# Mutating a minibinder against a bacterial putative restriction endonuclease

The starting design is a 92-residue minibinder with no reliably predicted position on its target, a bacterial putative restriction endonuclease domain-containing protein. All structures and binding effects here are computed, and none has been tested experimentally.

Target, possibly a single domain: MKWQEVIEHPSLQDLPFKIELNEYGKIEMSPASNRHGRLCNKISLIFVESGKEGEIYLRCSIDTRKGVKVADVAWSYPTFFAEYGEMTPLPVAPEICVEILSPSDSEREMAEKIDIYLAKGAQEVWLCDDDGNLRFYAPQGRIESSCIFPNFPRNILKN

Starting design: SDERVRRVQKQLDDQEIELEVPLYLFDYYGYDISETKDDPDMEEELKYFIRQHKRAKRRIKRAKKNIAEARAYLKAQGFNEKYSPLISYKPR

Folding the sequences together gives this model.
Amino acid sequence: MKWQEVIEHPSLQDLPFKIELNEYGKIEMSPASNRHGRLCNKISLIFVESGKEGEIYLRCSIDTRKGVKVADVAWSYPTFFAEYGEMTPLPVAPEICVEILSPSDSEREMAEKIDIYLAKGAQEVWLCDDDGNLRFYAPQGRIESSCIFPNFPRNILKN
Amino acid sequence: SDERVRRVQKQLDDQEIELEVPLYLFDYYGYDISETKDDPDMEEELKYFIRQHKRAKRRIKRAKKNIAEARAYLKAQGFNEKYSPLISYKPR
């Protein structure tokens, strides 16, 4: 299937799932918990409170070599938004892509998500675990803090 | 006509998705019902789960009928459409 068909399909509306396409054009559905939504909201609020100019995306669809992937939260510079706007899916990844991990995600699955977004142009990929701990990755590997948001907390649930 | 065949093939693809979604939802809400049916604090949630479970059952029945009709038409036109699942689900 194509992404436009997915987002317009009457049977795929208002479901309690995150929806993606894999490289074979099959639909992938993941259950979305209230905790997942709360973690996404916390990250978005911290982006806003930083005062840095840019755009925040929720459930941001990105065309990749592995199909259409949906970043739980994304952030871009204003220049990225000026060029790509609200294209659906985005043809290039925003500068920051954030994934909220479920307990069932393996280390292999996490590594693949990082590679997919970085290969598509993300400068950083952030992984948020169920306890609100962030891990930050750049093309050179894991980094201790974001280069774009150096003061972003490493745990989003604890002050 | 070739145009009609393409339309029925598209309709079949749409109905296969319409079958796959409520098949999953039937089990999904069936589990929610089993986890909540004896909890008096969850009475309103249980009513919602039962409604969604019943709706999923009706959607399954309708989609199966529509799929069977579309496949019968396509077979009569010389096409043998094979079903391939379009959706995969990650665990809860």

Each mutant is made from and compared with the baseline, the best design so far.

## Asparagine in place of Ser88

How does asparagine in place of Ser88, in the binder's strand, affect binding?

Result: Favourably; predicted binding improves, and this becomes the baseline. The binder now takes a defined position, with the Asn88 backbone hydrogen-bonded to target Ile27 and Met29, as in a beta sheet. Asn88 also hydrogen-bonds to target Lys26 and Glu28, plausibly because a short amide can both accept and donate.

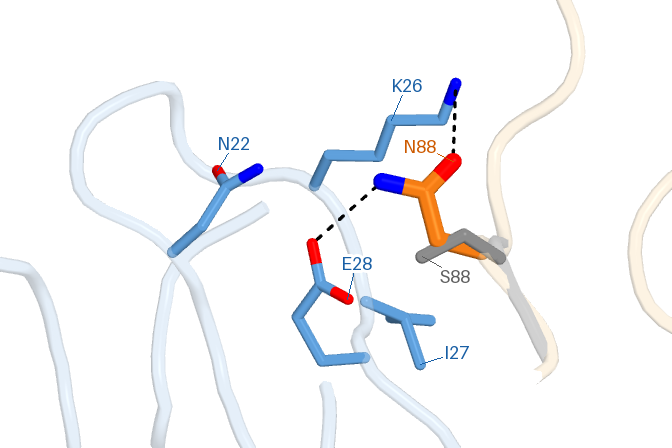
Asparagine (orange) in place of Ser88 (gray), with target Asn22, Lys26, Ile27 and Glu28 in blue. Only one of the repeated predictions is pictured each time, with dashes for its possible hydrogen bonds; a bond that most other predictions lack is treated as absent in the text.

## Tyrosine in place of Leu25

What does tyrosine in place of Leu25, in the first helix, mean for target engagement?

Result: Probably much weaker engagement. Leu25 rests against target Leu15, Pro16 and Phe17, whereas the mutant cannot be placed reliably. This nonpolar patch may not accommodate a larger, hydroxyl-bearing ring.

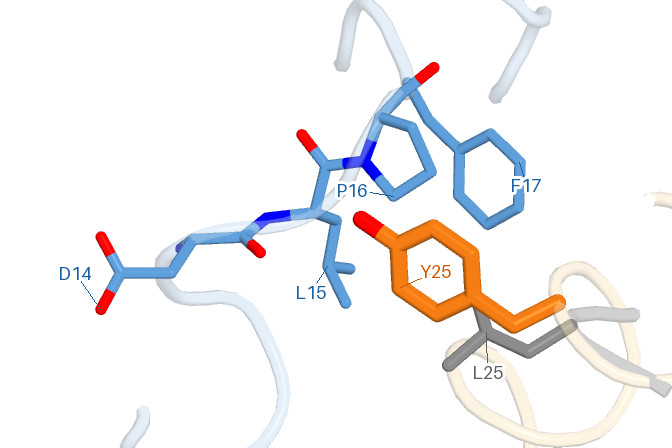
Tyrosine in place of Leu25, overlaid on the baseline's pose, with target Leu15, Pro16 and Phe17.

## Arginine in place of Asn88

Does arginine in place of Asn88 make a better or a worse binder?

Result: A worse binder, by prediction. Asn88 bonds to target Lys26 and Glu28, but with arginine the binder's position becomes uncertain. A long, positive side chain may fit poorly beside that lysine.

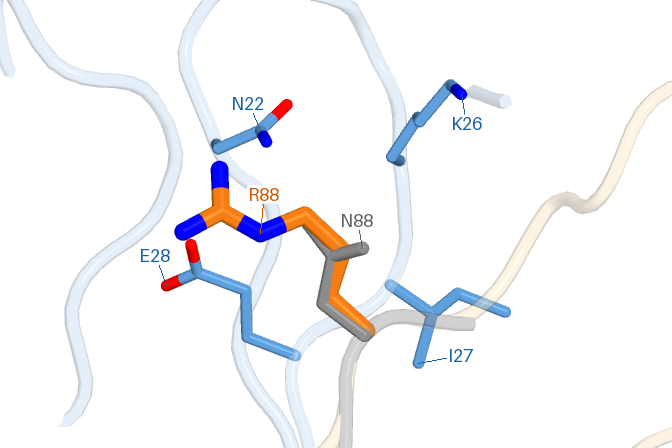
Arginine in place of Asn88, with target Lys26, Ile27 and Glu28.

## Tyrosine in place of Glu18

Would tyrosine in place of Glu18, in the first helix, make the design bind any differently?

Result: Yes, it is expected to bind far more weakly. Glu18 hydrogen-bonds to target Ser11, while the mutant finds no dependable position. A bulky ring may be unable to reproduce that polar contact.

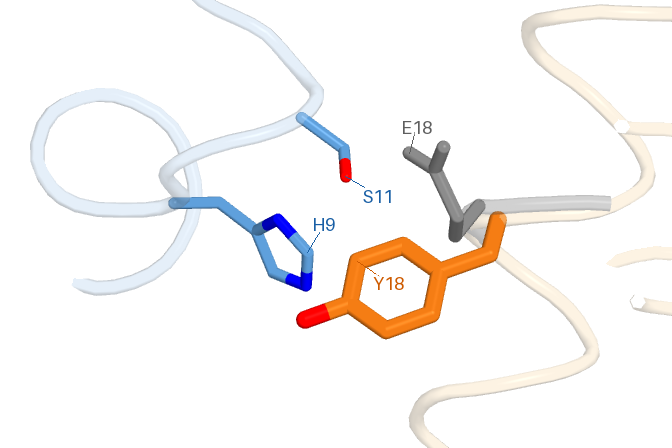
Tyrosine in place of Glu18, with target His9 and Ser11.

## Asparagine in place of His53

Would you expect asparagine in place of His53, in the second helix, to help engagement?

Result: Yes, it is predicted to help, and it joins the baseline. Neither residue touches the target consistently, so the contacts do not explain the gain.

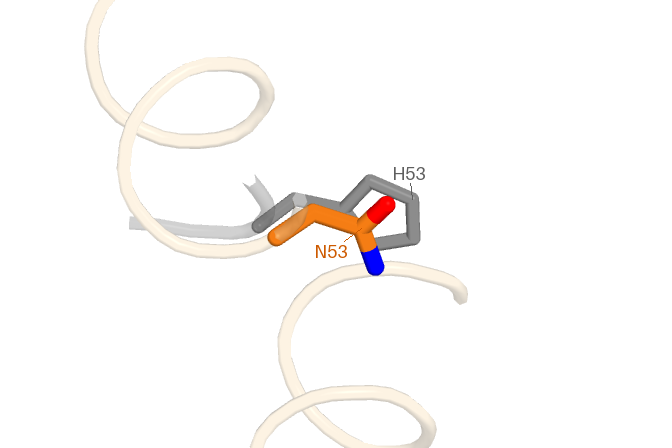
Asparagine in place of His53, with no target residue near enough to draw.

## Lysine in place of Arg7 and Leu86

What is the effect of lysine in place of both Arg7, in the first helix, and Leu86, in the loop before the strand?

Result: Very favourable; predicted binding improves greatly, and both mutations are kept. Position 7 makes no lasting target contact before or after, and position 86 keeps its backbone bond to target Ile27. Binder Asp14, Ile17 and Glu18 gain packing against target His9, Ile27 and Ser11, respectively. The helix seems to sit more snugly, though neither mutation can be credited alone.

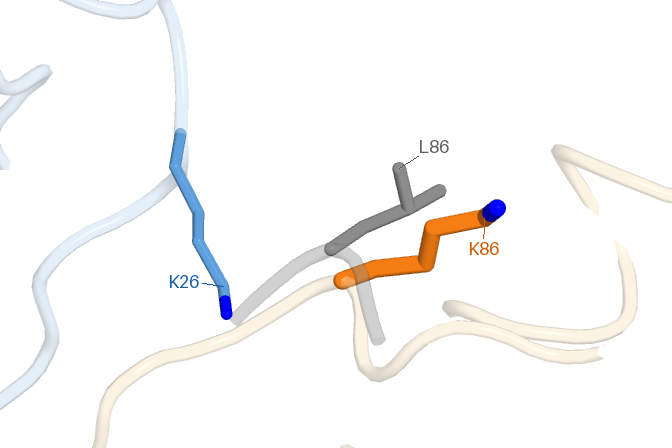
Lysine in place of Leu86, with target Lys26.

## Aspartate in place of Lys86, histidine in place of Asn88

What follows from aspartate in place of Lys86 together with histidine in place of Asn88?

Result: Probably much weaker engagement. The backbone pairing survives and Asp86 touches target Lys26, but His88 lacks asparagine's hydrogen bonds to target Lys26 and Glu28. Binder Asp14 also parts from target His9. The lost bonds may be responsible, but either mutation could contribute.

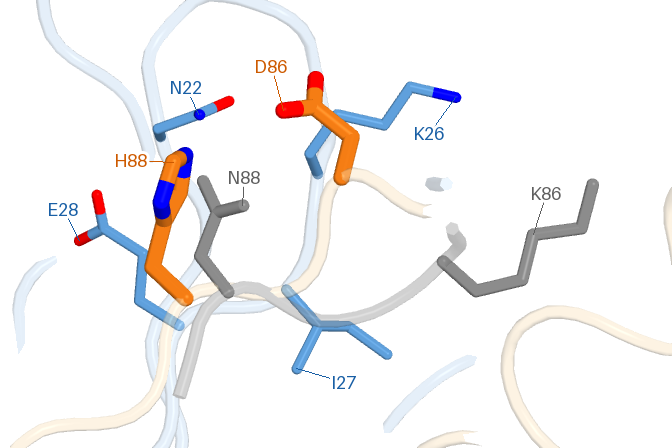
Aspartate in place of Lys86 and histidine in place of Asn88, with target Lys26, Ile27 and Glu28.

## Tryptophan in place of Tyr89

Is the binder better or worse with tryptophan in place of Tyr89, in the strand?

Result: Worse, as modelled. Tyr89 lies against target Phe17, Met29 and Pro31, and tryptophan misses the proline. Binder Leu25 also loses target Leu15 and Pro16, suggesting that the larger ring nudges the helix away.

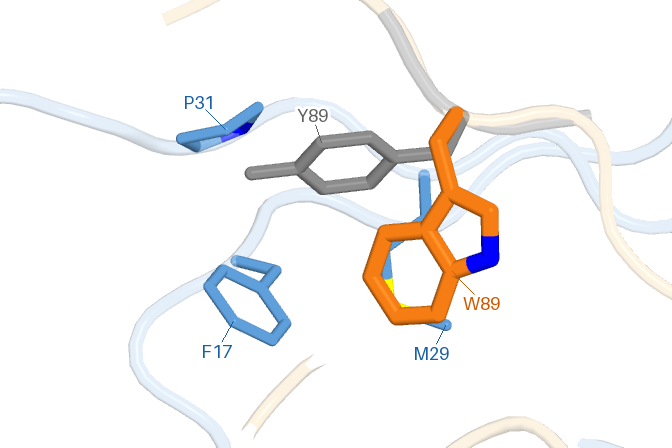
Tryptophan in place of Tyr89, with target Phe17, Met29 and Pro31.

## Arginine in place of Ile17, glutamine in place of Arg92

Would arginine in place of Ile17, in the first helix, and glutamine in place of the terminal Arg92 alter binding?

Result: Yes, predicted binding is far weaker. Ile17 nestles among target Met1, His9, Leu12 and Ile27, and Arg92 touches target Pro31. The mutant has no settled placement. A charge in that largely nonpolar pocket is a plausible cause, but it is not tested separately.

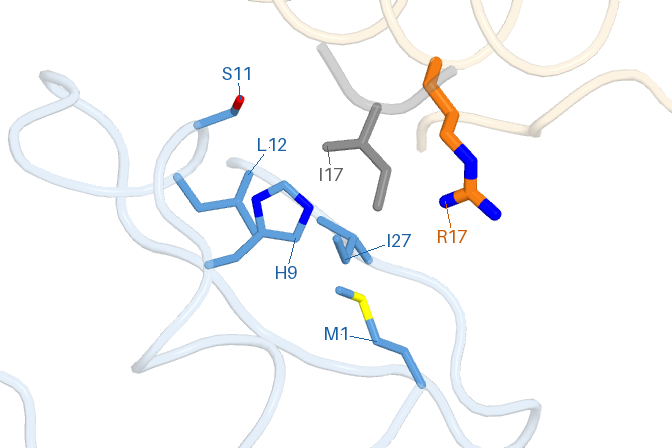
Arginine in place of Ile17, with target Met1, His9, Leu12 and Ile27.

## Tryptophan in place of Lys90

Should tryptophan in place of Lys90, in the strand, help engagement?

Result: No, it is expected to hinder it. Lys90 touches target Ser104 and forms salt bridges with target Asp105 and Glu109. Tryptophan trades these for contacts with target Glu28 and Ser30, keeping the backbone bond to target Met29. Its bulk, perhaps combined with the lost charge, may account for the decline.

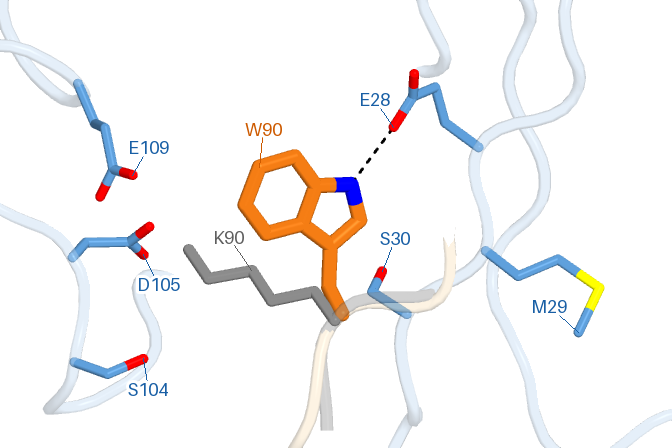
Tryptophan in place of Lys90, with target Glu28, Ser30, Asp105 and Glu109.

## Leucine in place of Val21

How does leucine in place of Val21, in the first helix, affect binding?

Result: Unfavourably; predicted binding suffers greatly. Valine touches target Leu15, and leucine additionally reaches target Ser11 and Met29. However, binder Asp14 loses target His9, and binder Ile17 loses target Ile27. The longer side chain may prop the helix off the surface.

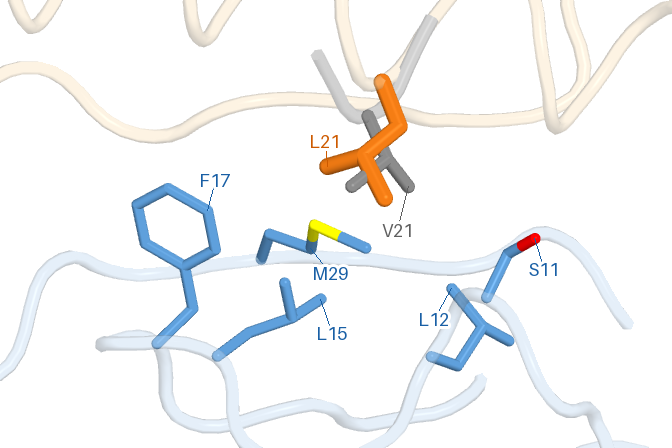
Leucine in place of Val21, with target Ser11, Leu15 and Met29.

## Methionine in place of Lys86

What is the consequence of methionine in place of Lys86?

Result: Probably weaker engagement. Methionine keeps the backbone bond to target Ile27 and adds contact with target Met1, while binder Ile17 slips off target Ile27. Lysine seems to suit this loop better, though the contacts do not clearly show why.

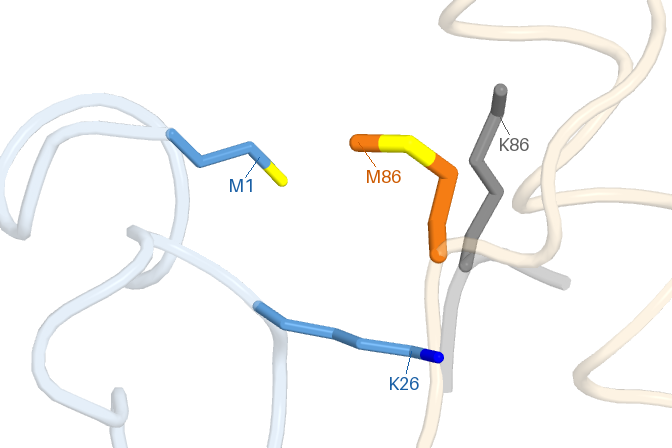
Methionine in place of Lys86, with target Met1 and Lys26.

## Isoleucine in place of Tyr89

Does isoleucine in place of Tyr89 give a better or a worse binder?

Result: A far worse binder is predicted. Isoleucine only grazes target Met29 and gives up tyrosine's contacts with target Phe17 and Pro31. Binder Leu25, Tyr28 and Asn88 lose some packing too. A short, branched side chain apparently cannot cover the patch as the ring does.

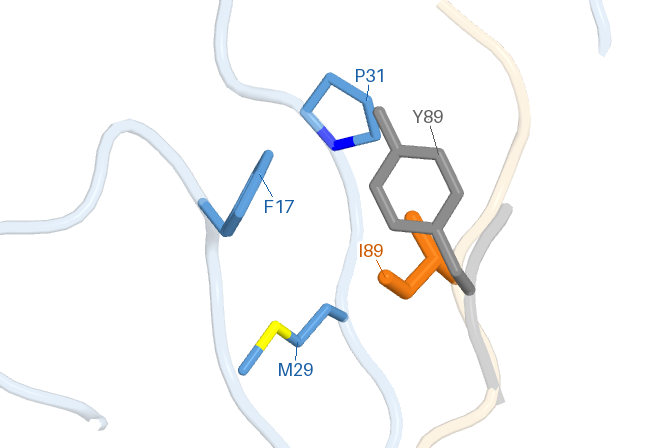
Isoleucine in place of Tyr89, with target Phe17, Met29 and Pro31.

## Serine in place of Tyr28, threonine in place of Lys90

Would serine in place of Tyr28, in the first helix, and threonine in place of Lys90 change binding?

Result: No, computed binding is essentially the same, and the baseline stays. Tyr28 covers target Pro16, Phe17 and Pro31, while serine reaches only the phenylalanine. Threonine keeps the backbone bond to target Met29 but loses the salt bridges. Unless the mutations offset each other, both ring and charge seem dispensable, which points to bulk as tryptophan's problem at position 90.

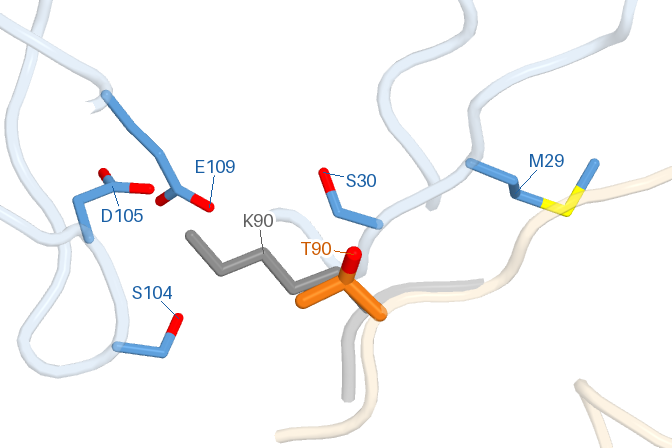
Threonine in place of Lys90, with target Met29, Asp105 and Glu109.

## Glutamine in place of Glu18, arginine in place of Tyr89

Would you expect glutamine in place of Glu18 and arginine in place of Tyr89 to help?

Result: No, they are predicted to hinder engagement severely. Gln18 merely brushes target Ser11, without glutamate's hydrogen bond. Arg89 loses target Phe17 and Pro31 and scarcely reaches target Met29. A charge probably suits that nonpolar patch poorly, but each mutation's share is unknown.

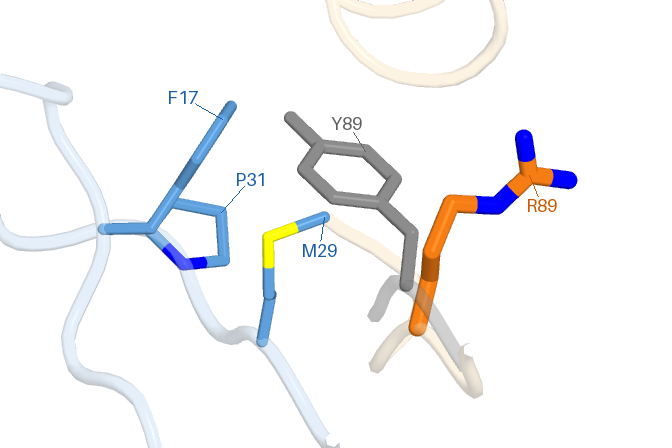
Arginine in place of Tyr89, with target Phe17, Met29 and Pro31.

## The final design

The best design carries lysine in place of Arg7 and Leu86, and asparagine in place of His53 and Ser88. It is predicted to bind far better than the starting design, through a confidently modelled interface.

Final sequence: SDERVRKVQKQLDDQEIELEVPLYLFDYYGYDISETKDDPDMEEELKYFIRQNKRAKRRIKRAKKNIAEARAYLKAQGFNEKYSPKINYKPR

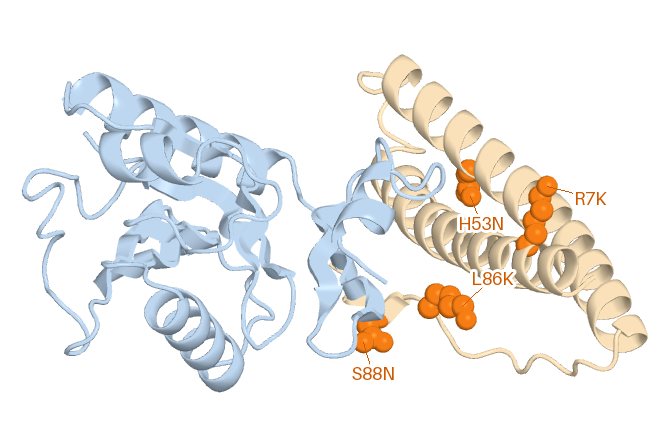
The final complex, with the target pale blue, the binder pale orange and the mutated side chains as orange spheres.

## What does this target want from a binder?

The predictions favour a binder strand that pairs with the backbone of target Ile27 and Met29. They prefer a short amide at binder position 88, bonding to target Lys26 and Glu28, and tyrosine at 89, covering target Phe17, Met29 and Pro31.

On the first helix, they favour the aliphatic Ile17, Val21 and Leu25 against the target's nonpolar surface, with the polar Asp14 and Glu18 bonding to target His9 and Ser11. Lysine at binder position 86 and asparagine at 53 are preferred for less evident reasons, while 28 and 90 tolerate small polar residues when changed together.

The predictions discourage extra bulk at binder positions 18, 21, 25 and 88 to 90, loss of the ring at 89, and possibly a charge at 17. A new local contact seems to be worth little if the helix loses its fit elsewhere.